# Nanobody changes against a bacterial arsenate reductase

The target is arsenate reductase from a Saprospiraceae bacterium.

Target sequence: MSELTENPDQLNIYYLPGSETSKQLMALLEESRVPVHTIDLSKDRITPTQVEELLNGLAMQPEELVSKDSPEFKELFPDVDLDTADWLTMIVKHPEIIRRPIAKRGKKVKVIEVPTEILKFIELETY

Starting nanobody, numbered sequentially: EVQLVESGGGVVQPGGSLRLSCVASRIDVRDHVMAWYRQTPGNQRDWLATILVSGRIQYADSVKGRFTVSRDNAKNTVYLQMNSLRPEDTALYYCRDLIDLYWGQGTLVTVSS

Predicted complex (target, then binder):
């Protein structure tokens, strides 16, 4: 269904509400006036294709995309070690466990560790 | 919605054996990561064992060598074979679907003289 984005230059932000990094990131994007499509990891469904696109753009295996130190992961899955395919299934069912925020634009994907990284990730037009 | 029904609990003497069953509905156990936990009064649930989709099985150190997990896909059932039971194995035993995050209601095992 979503093999192609409706706008391949569209900036997509995968985020978890309430995170300080996510709040600061969104504030920078609002000031920059860049159109943003957001995916709320706490409530939005993500597809296996979307997860595969993130993994490919980040050059990660599924387990590497999981934020194992997060409360969301620790509360749900203590003391388990999964196979690669099982990690992919877990990510699709519980997207709130992944590293976030993530910026995606076409095939370019980056986990945003410091909010200002978003500015280098995108090209901003000066008014 | 997923239903998990555990059975096979009971009273057994130390050194005895029991086999617990977890019958699933509305999921196919073959395609899910299934686990066994137990809980004693006043404590958190302890992980015991997990069977992965591939069939690979992991055990907690406390039960390794005494407990065995198996899966019968035709009966949509996961088993916990418990051997060499000890009084400290007395607990409420739960089956869990880790993919959909469902718990069964539990089956009581009492190991007592």
């Amino acid at each position: 269904m979503s093999e192609l984005t409706e706008n391949p230059d569209q900036l997509n932000i995968y985020y978890l509400p309430g995170s300080e990094t996510s709040k600061q990131l969104m504030a920078l994007l609002e000031e920059s006036r860049v159109p943003v499509h957001t995916i709320d990891l706490s409530k939005d469904r993500i597809t296996p294709t979307q997860v595969e696109e993130l993994l490919n753009g980040l050059a990660m295996q599924p387990e590497e995309l999981v934020s194992k130190d997060s409360p969301e992961f620790k509360e749900l899955f203590p003391d388990v070690d999964l196979d690669t395919a099982d990690w992919l299934t877990m990510i699709v069912k519980h997207p709130e466990i992944i590293r976030r925020p993530i910026a995606k634009r076409g095939k370019k994907v980056k986990v945003i560790e410091v909010p200002t990284e978003i500015l280098k990730f995108i090209e901003l037009e000066t008014y | 919605e997923v239903q998990l029904v555990e059975s096979g609990g009971g009273v057994v003497q130390p050194g005895g054996s029991l086999r617990l069953s977890c019958v699933a509905s509305r999921i196919d156990v073959r395609d899910h990561v299934m686990a066994w936990y137990r809980q004693t009064p006043g404590n958190q649930r302890d992980w015991l064992a997990t069977i992965l989709v591939s069939g690979r099985i992991q055990y907690a150190d406390s039960v390794k060598g005494r407990f065995t997990v198996s899966r019968d896909n035709a009966k949509n059932t996961v088993y916990l074979q418990m051997n060499s039971l000890r009084p400290e194995d007395t607990a409420l035993y739960y089956c869990r679907d880790l993919i959909d995050l469902y718990w069964g209601q539990g089956t009581l095992v009492t190991v007592s003289s």

All structures and shifts in binding described here came from calculation, not experiment.

## Round 1: L52F/L98Y

In the nanobody, L52 of CDR2 rested against target L82, while L98 of CDR3 only grazed target F77, M90 and H94. Making both aromatic brought a large predicted loss, and the starting design was kept. The variant could not be placed reliably on the target. Crowding was plausible, though neither ring could be singled out.

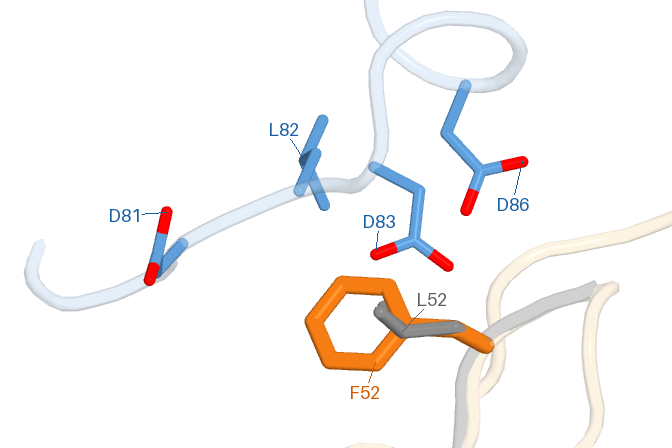
L52F, overlaid on the earlier pose near D81, L82, D83 and D86, with the old side chain gray, the new one orange and target residues blue. The close-ups each come from a single predicted structure, whose polar contacts are dashed; some don't hold up in repeat predictions, and the text doesn't count them.

## Round 2: L52M/R56N

Alongside the contact between L52 and target L82, R56 in CDR2 formed a salt bridge with target D83. Predicted affinity hardly moved, so the starting design stayed. M52 lay against both L82 and D83, and N56 hydrogen-bonded to D83. Either the salt bridge was dispensable or the new contacts offset its loss.

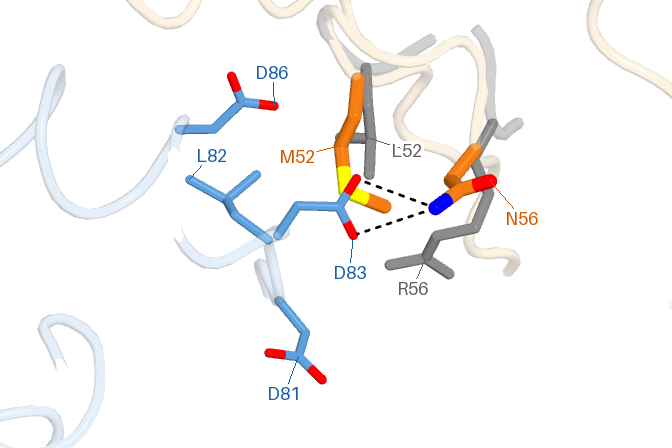
L52M/R56N beside target D81, L82, D83 and D86.

## Round 3: V53T

V53 in CDR2 sat against D86, on a target helix. Threonine was favored by the calculation, and this became the best design so far. T53 kept the packing and hydrogen-bonded to D86 through both backbone and side chain. Threonine has nearly the shape of valine, but its hydroxyl probably suited the carboxylate better than a methyl group had.

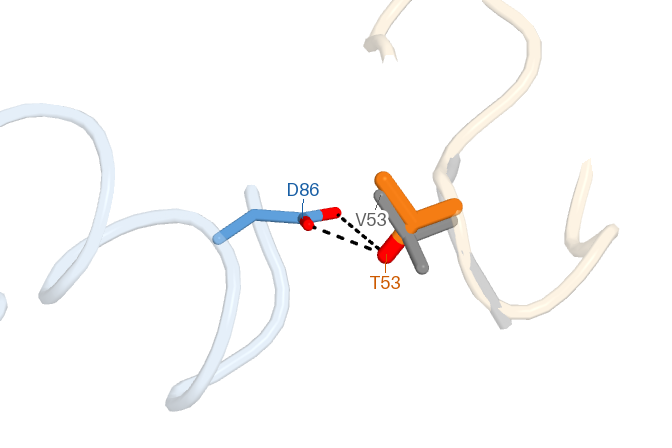
V53T beside target D86.

## Round 4: L101T

L101 in CDR3 touched target L76, F77 and H94. The change gave a predicted gain and was carried forward. T101 packed only against F77, but nanobody Q58 gained a hydrogen bond to target D81, and I99 reached target D86. The smaller residue may have let the rest of the interface settle.

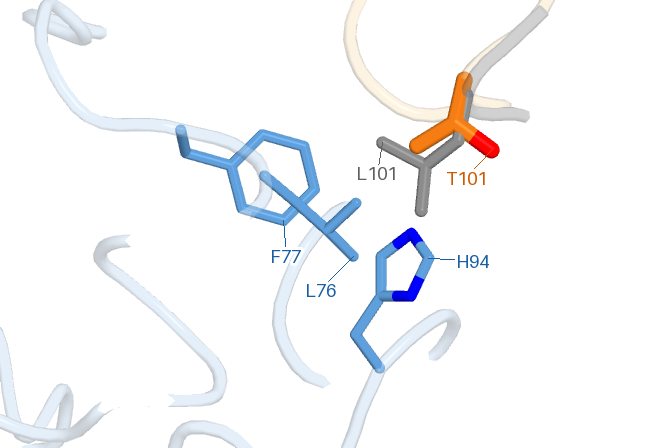
L101T near target L76, F77 and H94.

## Round 5: Q58N/T101L

Q58 in CDR2 packed against target D81 and hydrogen-bonded to its backbone and side chain, while T101 touched target F77. Predicted affinity fell, and both changes were dropped. N58 held only the backbone bond, L101 met target L76 and H94, and nanobody I99 lost target D86. Restoring leucine undid the previous change, so the shorter amide could not be assigned the blame.

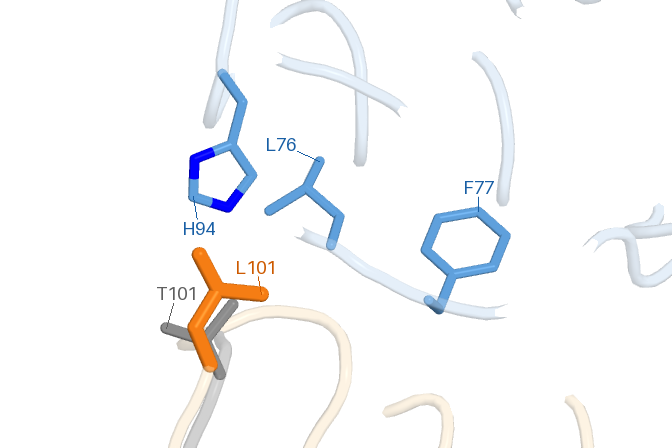
T101L near target L76, F77 and H94.

## Round 6: T53N/I99L

T53 was hydrogen-bonded to target D86. I99 in CDR3 lay against target D86, T89, M90 and K93, with its backbone bonded to H94. The calculation strongly disfavored the pair, which was discarded. N53 scarcely reached D86, and L99 no longer packed against D86 or K93. Both β-branched residues may have fitted the helix better, but their contributions were not separated.

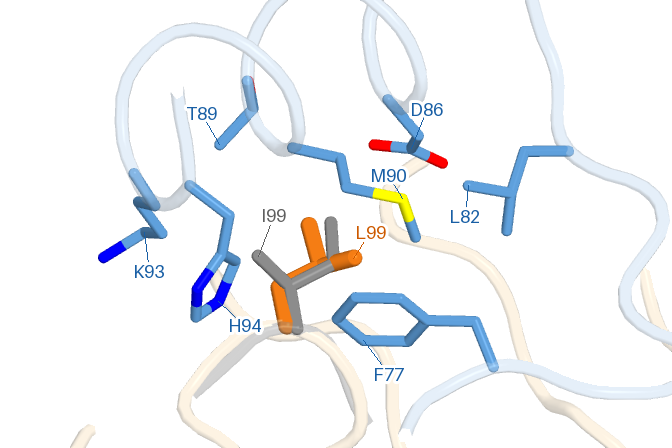
I99L among target F77, L82, D86, T89, M90, K93 and H94.

## Round 7: L52R

In the best design so far, L52 touched target L82 and D83. Arginine produced a predicted loss and was not kept. R52 did form salt bridges with target D81 and D83 and a hydrogen bond to the D81 backbone. However, nanobody Q58 lost its bond to the D81 side chain, and I99 left target D86. Accommodating arginine may have cost more than its charge returned.

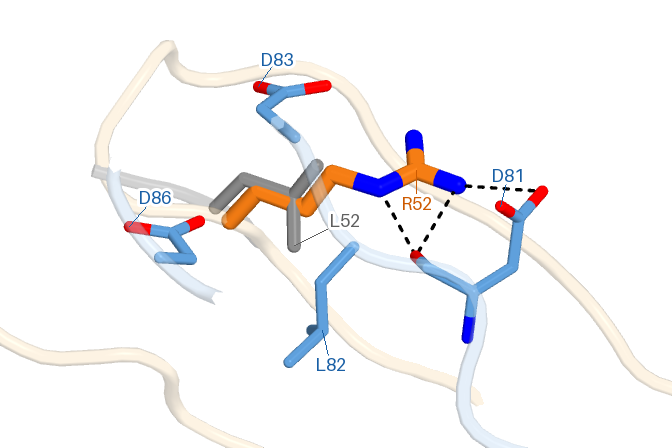
L52R beside target D81, L82, D83 and D86.

## Round 8: I99V

I99 spanned target D86, T89, M90 and K93. Shortening it was predicted to be harmless but no improvement, so isoleucine stayed. V99 gave up D86 while keeping the other packing and the backbone bond to target H94. Nanobody W47 also gained target P78, and Q58 lost a bond to target D81. A smaller β-branched residue apparently sufficed.

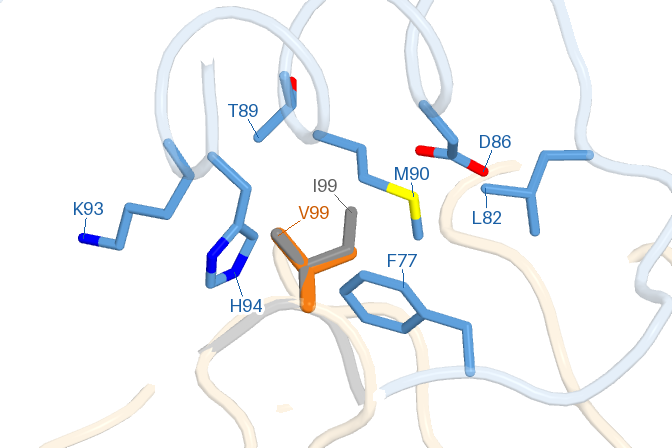
I99V among target F77, L82, D86, T89, M90, K93 and H94.

## Round 9: L52Y

L52 still lay against target L82 and D83. With tyrosine, predicted affinity dropped sharply, and leucine was retained. Y52 touched target D81 and L82 and bonded to the D81 backbone, but it lost D83, and nanobody Q58 lost a bond to D81. A rigid ring probably fitted this loop poorly, which could also explain round 1.

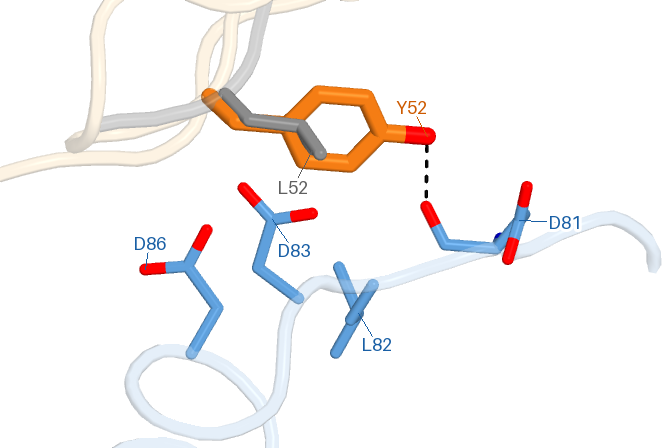
L52Y beside target D81, L82, D83 and D86.

## Round 10: L52T/S54A

L52 packed against target L82 and D83, and S54, also in CDR2, hydrogen-bonded to D83. The pair was predicted to be helpful and became the best design so far. T52 kept L82 and bonded to D83, which A54 only brushed. Nanobody V33, W47 and T50 gained contacts with target L82, P78 and V80, respectively, although Q58 lost its bond to the D81 side chain. Smaller residues may have allowed a closer approach, but neither change was tested alone.

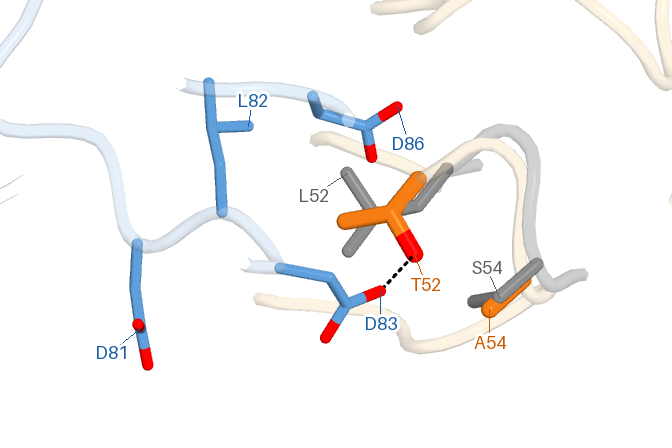
L52T/S54A beside target D81, L82, D83 and D86.

## Round 11: T52R/Q58K

T52 touched target L82 and bonded to D83. Q58 packed against target V80 and D81 and bonded to the D79 and D81 backbones. The result was a large predicted loss, and neither change survived. R52 formed salt bridges with D81 and D83, and K58 with D81, but position 58 lost its backbone bonds. Nanobody W47 and T50 also lost their packing, and R56 its bond to the D81 backbone. As in round 7, added charge seemed a poor trade for fit.

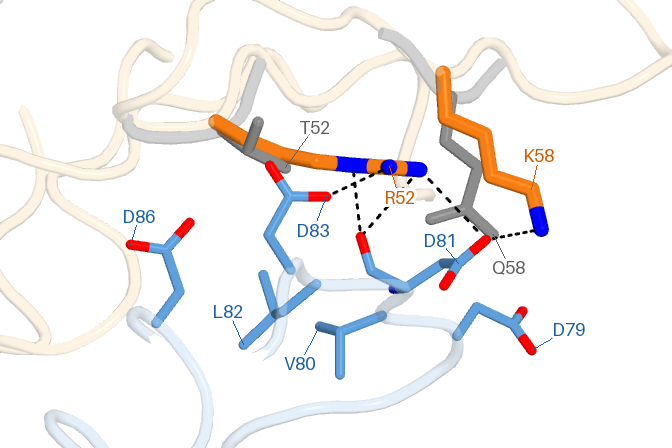
T52R/Q58K along target D79, V80, D81, L82, D83 and D86.

## Round 12: L98F

L98 now rested against target F77. The calculation was indifferent to phenylalanine, so leucine remained. F98 extended across target F77, P78, V80 and M90, while nanobody V33 lost target L82. This hydrophobic patch apparently had room for a ring, though the added contact brought no net predicted benefit.

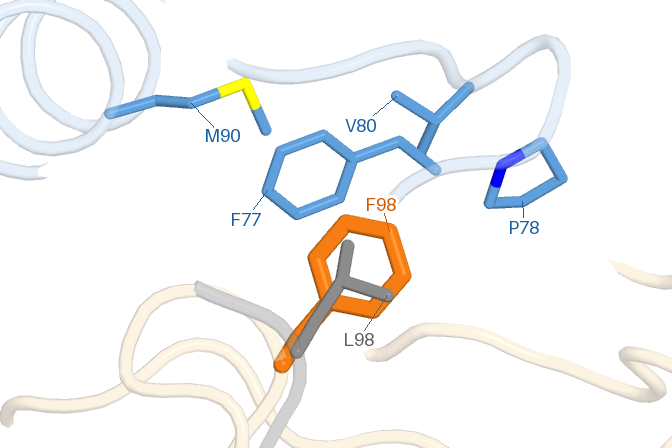
L98F among target F77, P78, V80 and M90.

## Round 13: R56H

R56 made salt bridges with target D81 and D83 and bonded to the D81 and L82 backbones. Histidine left predicted affinity about the same and was not adopted. H56 simply packed against D83 and hydrogen-bonded to it. Together with round 2, this suggested that a polar partner for D83 was enough, perhaps because salt bridges must compete with water.

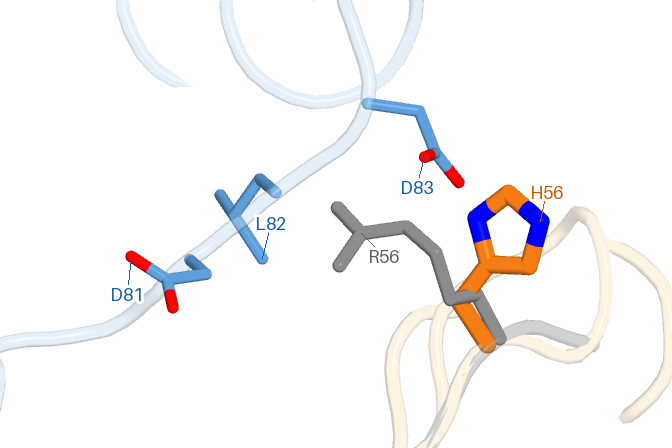
R56H beside target D81, L82 and D83.

## Round 14: Q58N/T101L

This pair returned in a design where Q58 engaged target D79, V80 and D81, and T101 only skimmed target L76, F77 and H94. It was predicted to be harmful and was set aside. N58 retained only D81. L101 packed against its neighbors, but nanobody T50, L98 and I99 lost target V80, F77 and D86, respectively. Shorter reach at 58, bulk at 101 or both could have been responsible.

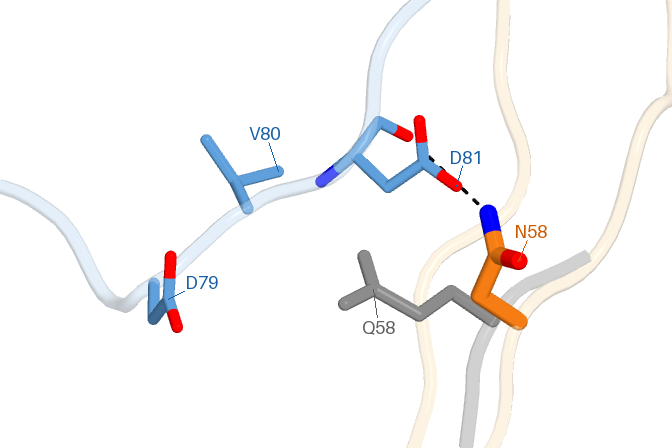
Q58N beside target D79, V80 and D81.

## Round 15: L98V

L98 packed against target F77. Valine was disfavored by the calculation and was not carried forward. V98 made only glancing contact with target F77, V80 and M90. Nanobody T50 and T52 lost their packing, and W47 shifted from target P78 to D79. Valine was probably too short for a patch that leucine and phenylalanine both reached.

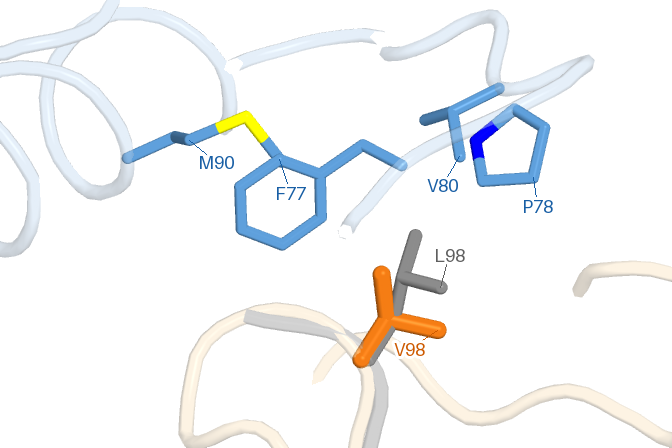
L98V near target F77, P78, V80 and M90.

## Round 16: T52Q

T52 lay against target L82 and bonded to D83. Glutamine was predicted to be neutral, so threonine stayed. Q52 packed against L82 and D83 and bonded to the D81 and D83 backbones, while nanobody V33 and I99 lost target L82 and D86, respectively. These shifts may have canceled out. Like methionine earlier, a longer but flexible, uncharged side chain appeared acceptable.

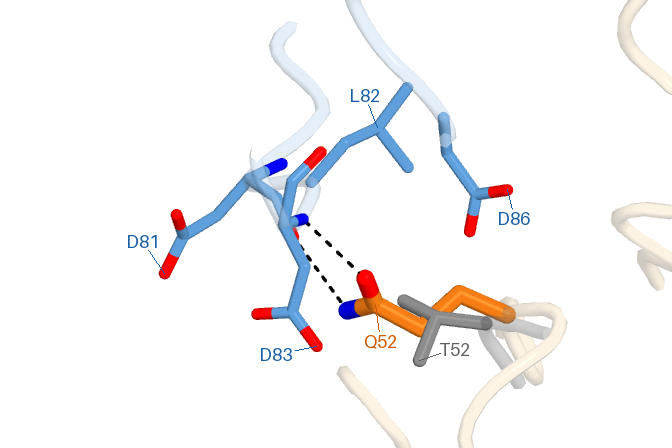
T52Q beside target D81, L82, D83 and D86.

## The resulting design

The best design overall came from round 10 and carried L52T/V53T/S54A/L101T. It showed a large predicted gain over the start, with a confidently modeled interface.

Final nanobody: EVQLVESGGGVVQPGGSLRLSCVASRIDVRDHVMAWYRQTPGNQRDWLATITTAGRIQYADSVKGRFTVSRDNAKNTVYLQMNSLRPEDTALYYCRDLIDTYWGQGTLVTVSS

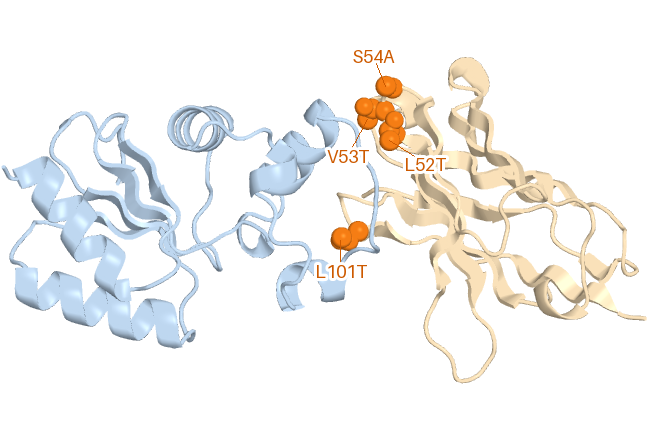
The final complex, with the target pale blue, the nanobody pale orange and side chains differing from the start as orange spheres.

## What the predictions favor

Along the target's acidic stretch, the predictions favored compact hydrogen-bonding residues in CDR2: threonine at 53 for target D86, and threonine at 52, introduced with A54, for target L82 and D83. Position 52 tolerated uncharged, nonaromatic residues, and 56 accepted histidine in place of arginine. Q58 followed the target loop's backbone, although it was never replaced alone.

In CDR3, the predictions favored leucine or phenylalanine at 98 against target F77, isoleucine or valine at 99 against target T89, M90 and K93, and threonine over leucine at 101. R96 bonded to the target L76 backbone and D100 paired with target K93, while V33, W47 and T50 added packing. None of these was varied.

The calculations argued against aromatics or arginine at 52, valine at 98, and the pairs T53N/I99L and Q58N/T101L. Despite the target's aspartates, they favored close fit and well-placed hydroxyls over extra positive charge.